The target is a polyketide cyclase from Pseudomonadota.

Target sequence: MRHLIRALFLLSLFTLAGLAQAADNPKKIVDAYMAAWNAHDAEKAASYMAKDVEYFDVTVGTPQKGHDAARDNVIKVFVNAVPDLKWKMNGTPIVSKDGIAFQWTFSGTNTGAWDAQTPATNKPLSFDGVSFVKVKGGKIVYQGDYYDALGLHKQLGW

Starting binder: SDDEEAERENEALVAEVKEAIANGDREAAEEALARLEEHARENKRPVYFLMEYLLSLFRKKFG

Here is the predicted structure of the unmutated complex.
């Protein structure tokens, strides 16, 4: 009786510790996610996002809800427009159990169209920003990108 | 489809903006830009880059 109680208790603790150890590592997830952006692979970048992700980019201005909307209306837009993009984390991020906030620089050359009716400018761009990323179940469930959108469009000659 | 129709309507409004700018008709360009923005909202299309581009053409023409 006592050995069965101790075994069940230890198994329960192992199961809870296993779930806690499988809890997210936001820095590791975001590092891999940013690497996919820097490989210019929009599908792989989006694969780090949950099915019900919300993605807010200050330039897009409307939260994109769902994996496909985040991929098509934010990630692909930037990857296609700036096919040589580099997205670099600056300094030390602020990390919690379920999220990361970090400063960054986004740079490259606008050699691709922004959409079917917004042509490339062929101008270089470089701008700093901050992202707020939340993770759950090993996936990104929220990303907010905040930067000087006026500065960006001035660099594009707009 | 509804998406294809919305895309055709978007293209027509963009053409209207560009034509009004080319003709020097500031009021027509402003009205077409407003309609384009409203159409995009109604169809949940993110048009920020398109709007900024068209506004840049507007500013180059009219100051």
């Amino acid at each position: 009786m006592r050995h069965l109680i101790r075994a069940l208790f230890l198994l329960s603790l192992f199961t809870l510790a296993g779930l806690a150890q499988a809890a997210d590592n936001p820095k590791k997830i975001v590092d891999a996610y940013m690497a996919a952006w820097n490989a210019h692979d929009a599908e792989k970048a989006a694969s780090y996002m949950a099915k019900d992700v919300e993605y807010f980019d200050v330039t897009v201005g409307t939260p994109q809800k769902g994996h496909d909307a985040a991929r098509d209306n934010v990630i692909k837009v930037f990857v296609n427009a700036v096919p040589d993009l580099k997205w670099k984390m600056n300094g030390t991020p602020i990390v919690s159990k379920d999220g990361i906030a970090f400063q960054w620089t986004f740079s490259g050359t606008n050699t691709g169209a922004w959409d079917a009716q917004t042509p490339a400018t062929n101008k270089p761009l470089s701008f700093d920003g901050v992202s707020f990323v939340k993770v759950k179940g090993g996936k990104i469930v929220y990303q907010g990108d905040y930067y000087d959108a006026l500065g960006l469009h001035k660099q594009l000659g707009w | 489809s509804d998406d294809e129709e919305a895309e055709r309507e978007n293209e027509a409004l963009v053409a209207e903006v560009k034509e009004a700018i080319a003709n020097g008709d500031r009021e027509a360009a402003e009205e077409a830009l407003a309609r384009l923005e409203e159409h995009a909202r109604e169809n949940k299309r993110p048009v920020y880059f398109l709007m900024e581009y068209l506004l840049s053409l507007f500013r180059k023409k009219f100051g």

All structures here are predicted, and every verdict on binding is computed from them rather than measured.

## Step 1: Position 10

Changing N to S at position 10 yields a binder predicted to grip the target about as firmly as the start. In the binder's first helix, N10 hydrogen-bonds to target Q117, which the shorter serine hardly reaches, so that bond seems to be worth little. The starting design remains the incumbent, the best so far and the base for the next mutation.

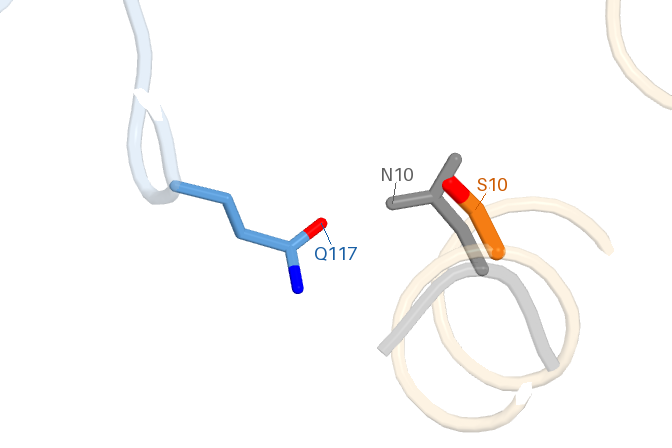
N to S at position 10 beside target Q117, with the old side chain gray, the new one orange and the target's residues blue. Only one of the repeated predictions is pictured each time, with dashes for its possible hydrogen bonds; the discussion ignores those that don't recur across predictions.

## Step 2: Position 48

Computed for Y to F at position 48: essentially unaltered binding. In the binder loop before the third helix, Y48 rests against target T59 and V60, whereas phenylalanine meets T59 and H153. The hydroxyl looks dispensable, and the incumbent stays.

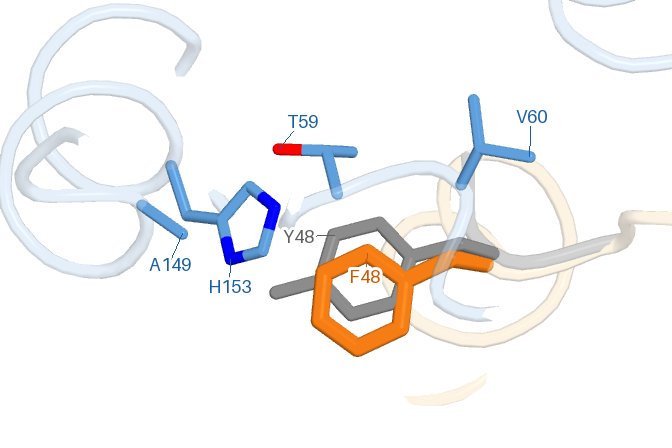
Y to F at position 48, with target T59, V60, A149 and H153.

## Step 3: Positions 49, 50 and 59

Combining F to W at position 49, L to F at position 50 and R to E at position 59 appears severely detrimental to predicted binding. In the incumbent's third helix, F49 nestles among target T59, V77, F78, W114 and W158. Binder L50 lies against target Q117 and makes a backbone hydrogen bond with T118, while binder R59 grazes target W158.

The variant cannot be placed reliably and is dropped. Larger rings may crowd the interface, but no single mutation can be blamed.

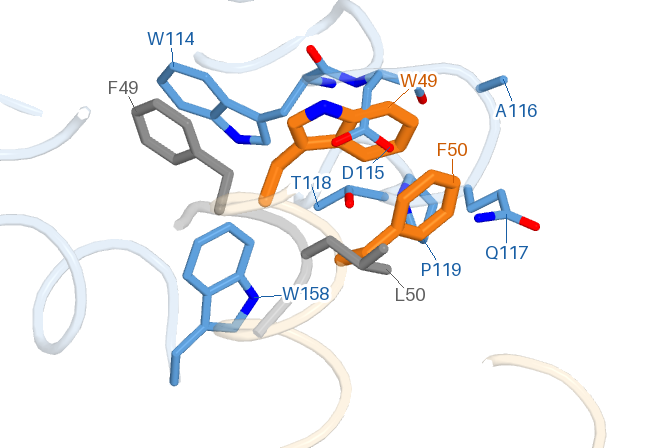
F to W at position 49 and L to F at position 50, overlaid on the incumbent's pose near target W114, Q117, T118 and W158.

## Step 4: Position 46

Let's talk about P to I at position 46. It badly hurts predicted binding. The binder's loop proline touches target N73, while the isoleucine variant has no dependable docked structure. Isoleucine may fit this loop poorly, though there are no new contacts to check that against. P46 stays.

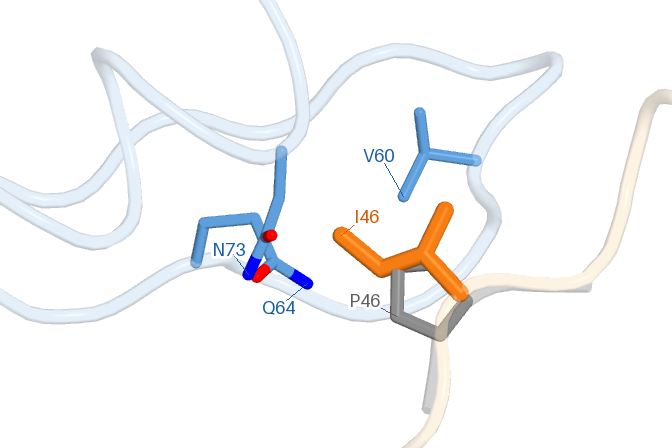
P to I at position 46, overlaid on the incumbent's pose near target V60, Q64 and N73.

## Step 5: Position 56

Consider S to T at position 56, which worsens modelled binding. Both third-helix residues lean on target W158, and binder Y48 even gains contact with target H153, so the contacts do not explain the loss. Threonine's branched side chain may suit this helical site less well. S56 is retained.

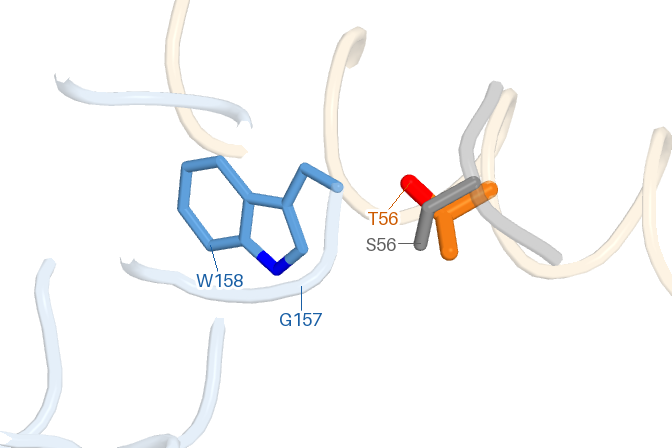
S to T at position 56, with target G157 and W158.

## Step 6: Position 50

Changing L to H at position 50 yields a binder expected to hold the target less firmly than the incumbent. Histidine preserves the contact with target Q117 and the backbone bond to T118, and adds packing and a hydrogen bond with D115. Binder Y48 also picks up target G61. Perhaps these gains fail to repay the cost of pulling a polar ring out of water. L50 stays.

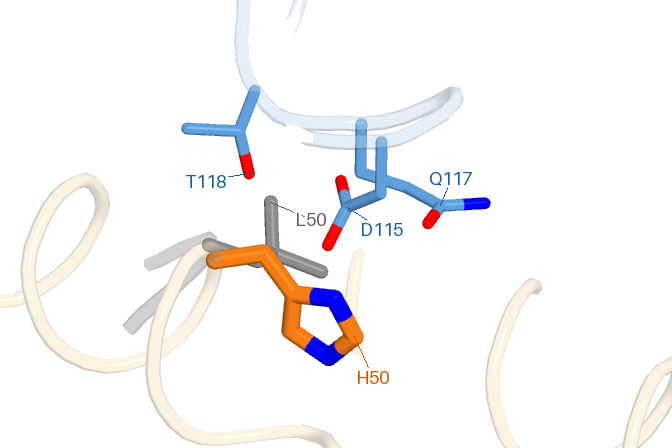
L to H at position 50, with target D115, Q117 and T118.

## Step 7: Position 52

Computed for E to P at position 52: tighter binding. Proline sits against target H153 and W158, as glutamate does, while binder P46 loses its contact with target N73. Proline often disrupts helices, but this early in the third helix it may be tolerated, offering those aromatic rings a compact, uncharged surface. This variant becomes the incumbent.

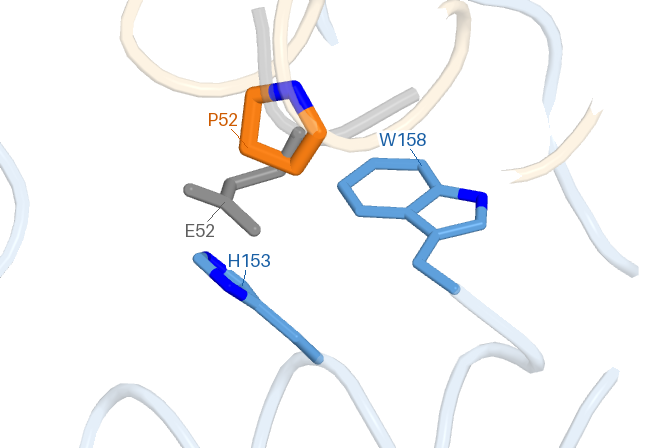
E to P at position 52, with target H153 and W158.

## Step 8: Position 10

The mutation N to H at position 10 appears inconsequential for predicted binding. In this incumbent N10 only brushes target Q117, and histidine does no more. The mutation is not kept.

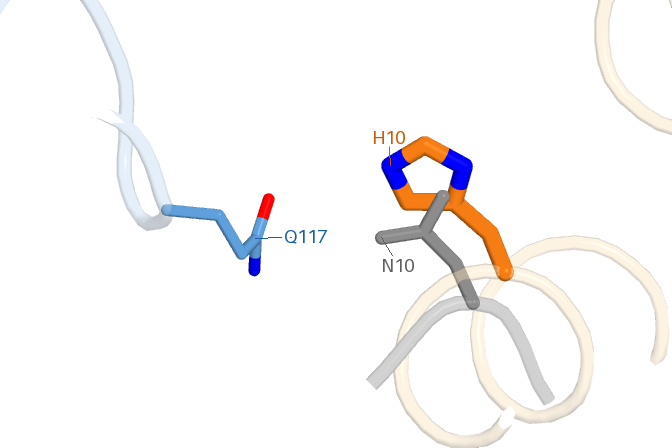
N to H at position 10, with target Q117.

## Step 9: Position 52

Let's talk about P to Y at position 52. It hurts computed binding. Tyrosine has the same target partners, H153 and W158, so the difference may lie in proline's shape or its hold on the backbone. P52 remains.

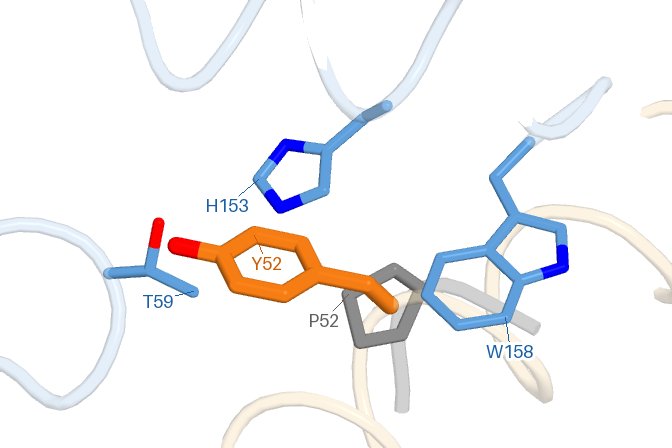
P to Y at position 52, with target T59, H153 and W158.

## Step 10: Position 49

Consider F to S at position 49, which sharply worsens predicted binding. Phenylalanine fills the largely hydrophobic pocket of target T59, V77, F78, W114 and W158; with serine, no trustworthy binding arrangement emerges. A small polar group presumably cannot replace that anchor. The incumbent stands.

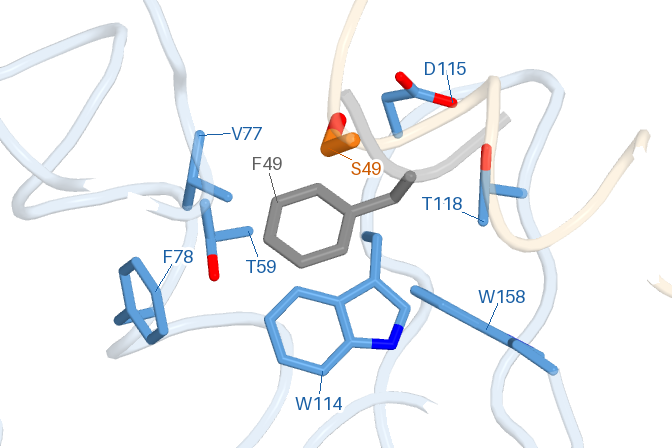
F to S at position 49, with target T59, V77, F78, W114 and W158.

## Step 11: Position 50

Changing L to G at position 50 yields a binder with a looser predicted grip. Leucine's packing against target Q117 and backbone bond to T118 give way to a glancing touch on T118. A new hydrogen bond from binder K18 to the backbone of target Q117 apparently cannot compensate, and glycine may also destabilize the helix. L50 is kept.

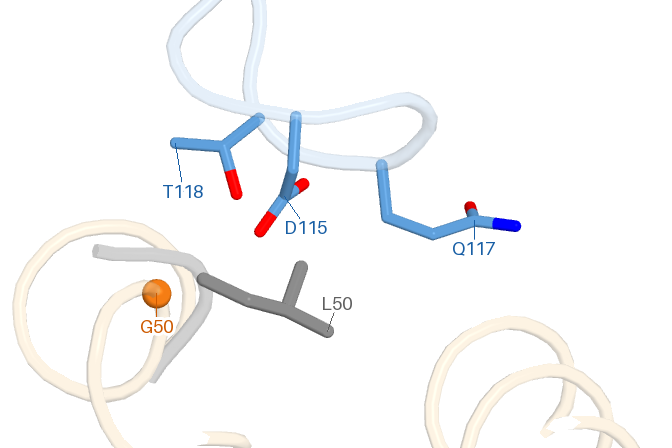
L to G at position 50, with target D115, Q117 and T118.

## Step 12: Position 52

Computed for P to L at position 52: much weaker binding. Leucine still meets target H153 and W158, and binder P46 regains target N73, so the contacts leave the drop unexplained. Since the larger tyrosine costs less, proline's geometry seems to matter more than size or hydrophobicity alone. P52 stays.

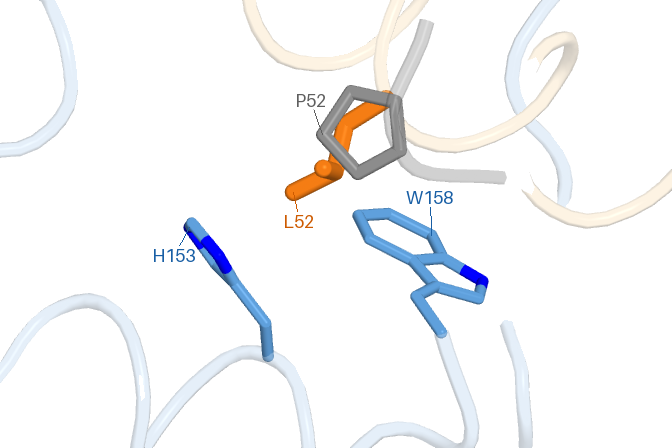
P to L at position 52, with target H153 and W158.

## Step 13: Position 48

The mutation Y to G at position 48 appears beneficial to modelled binding. Tyrosine presses on target T59 and V60, while glycine only skims those residues and H153. Contacts cannot account for the gain; glycine may allow a loop conformation that seats neighbouring binder F49 better. The new incumbent carries G48 and P52.

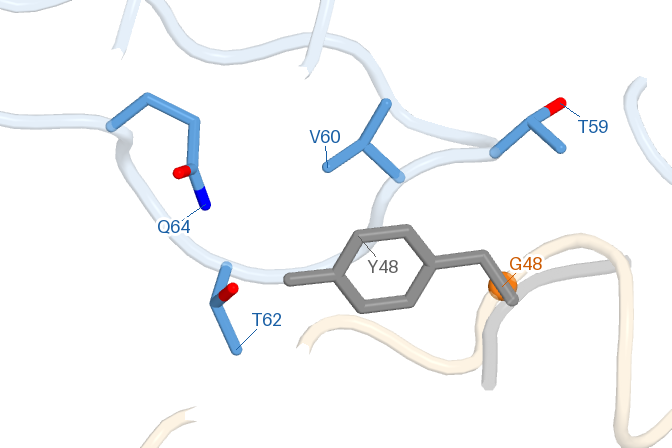
Y to G at position 48, with target T59, V60, T62 and Q64.

## Step 14: Position 10

Let's talk about N to H at position 10, now alongside G48. It hurts predicted binding. Either residue scarcely reaches target Q117, and binder F49 adds contacts with target L152 and L156, so no cause is evident. The same mutation is neutral in step 8, suggesting that its effect depends on the surrounding sequence. It is set aside.

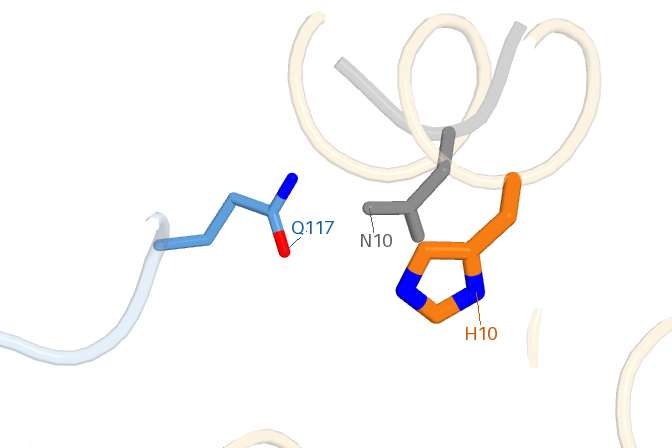
N to H at position 10, with target Q117.

## Step 15: Position 58

Consider F to Y at position 58, which leaves computed binding much the same. Neither ring makes lasting contact with the target from this third-helix site, so the added hydroxyl probably has no partner there. The incumbent is unchanged.

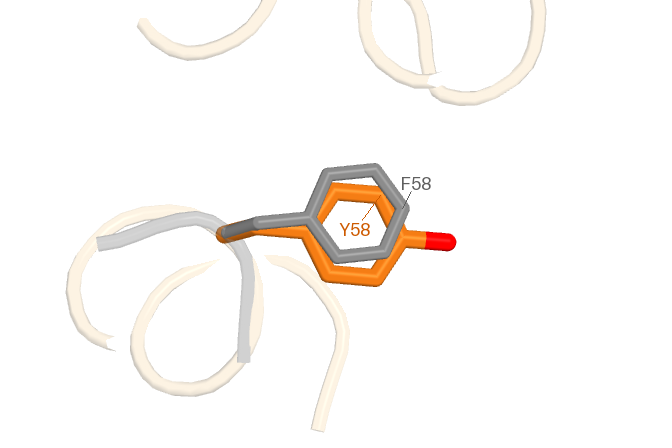
F to Y at position 58, with no target residue close enough to draw.

## Step 16: Positions 10, 31 and 46

Combining N to H at position 10, E to Q at position 31 and P to V at position 46 yields a binder predicted to grip more firmly than the incumbent. Position 10 still grazes target Q117, and position 31, in the second helix, has no stable target contact before or after. Valine lies against target V60 and N73, as the incumbent's proline does.

These contacts do not explain the gain, and no mutation can be credited alone. Valine is smaller than the isoleucine of step 4, but the surrounding sequence differs too. All three mutations pass into the new incumbent.

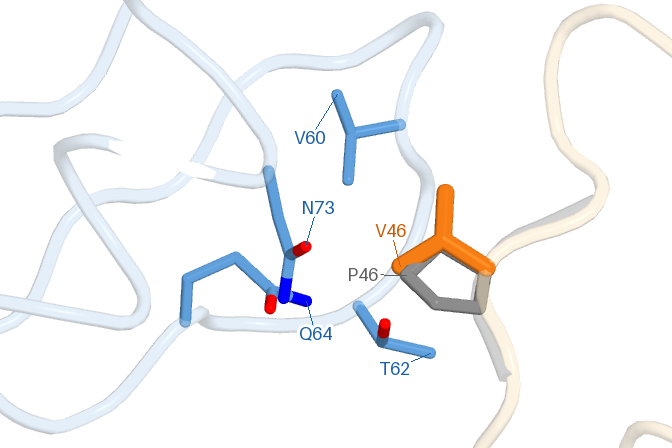
P to V at position 46, with target V60, T62, Q64 and N73.

## Step 17: Position 49

Computed for F to P at position 49: far weaker binding. Proline keeps contact with target T59, W114 and W158 but loses V77 and F78. Binder L50 also loses its backbone bond to target T118, suggesting that a filled pocket helps position the adjacent backbone. F49 stays.

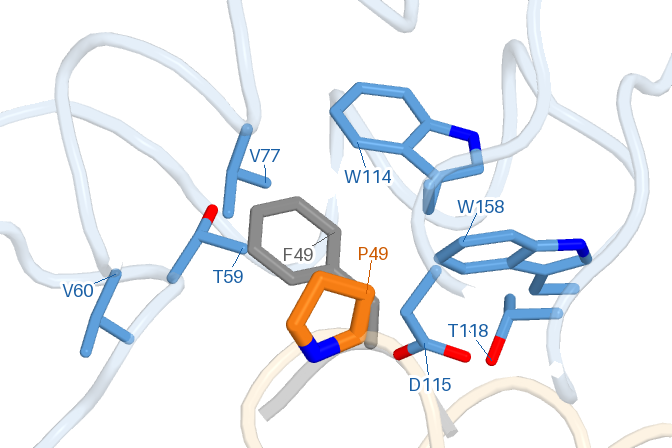
F to P at position 49, with target T59, V77, W114, T118 and W158.

## Step 18: Position 49

The mutation F to A at position 49 appears highly detrimental to predicted binding. Of phenylalanine's target partners, alanine retains only W114 and W158, and the bond between binder L50 and target T118 again disappears. Alanine suits helices well, so the missing ring is the likely cause. The incumbent holds.

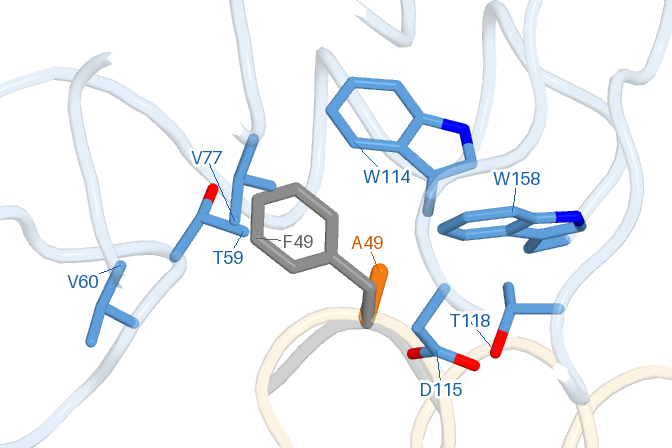
F to A at position 49, with target T59, V77, W114, T118 and W158.

## The resulting design

The best design is the incumbent from step 16, predicted to bind far better than the start. It carries H10, Q31, V46, G48 and P52.

Final binder: SDDEEAEREHEALVAEVKEAIANGDREAAEQALARLEEHARENKRVVGFLMPYLLSLFRKKFG

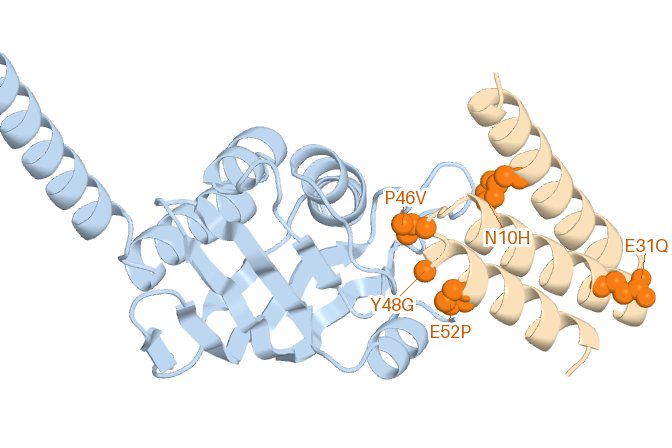
The final complex, with the target pale blue, the binder pale orange and the side chains that differ from the start as orange spheres.

The binder's third helix carries most of this confidently modelled interface. Besides the contacts of F49, L50 and P52, binder Y53 covers target T118, P119 and W158, and binder R59 and K60 hydrogen-bond to the backbones of target W158 and G157, respectively. Outside that helix, binder V14 meets target Q117, and binder V46 meets target V60 and N73.

Above all, the predictions favor phenylalanine at binder position 49, reaching target V77 and F78. They also favor leucine at 50 beside target Q117, proline at 52 against target H153 and W158, serine over threonine at 56, and glycine at 48 in the loop. Valine at 46 has support only in combination, and positions 10 and 58 offer no gain in the single mutations tried. The predictions argue against small residues at 49, histidine or glycine at 50, tyrosine or leucine at 52 and, at least in the starting sequence, isoleucine at 46.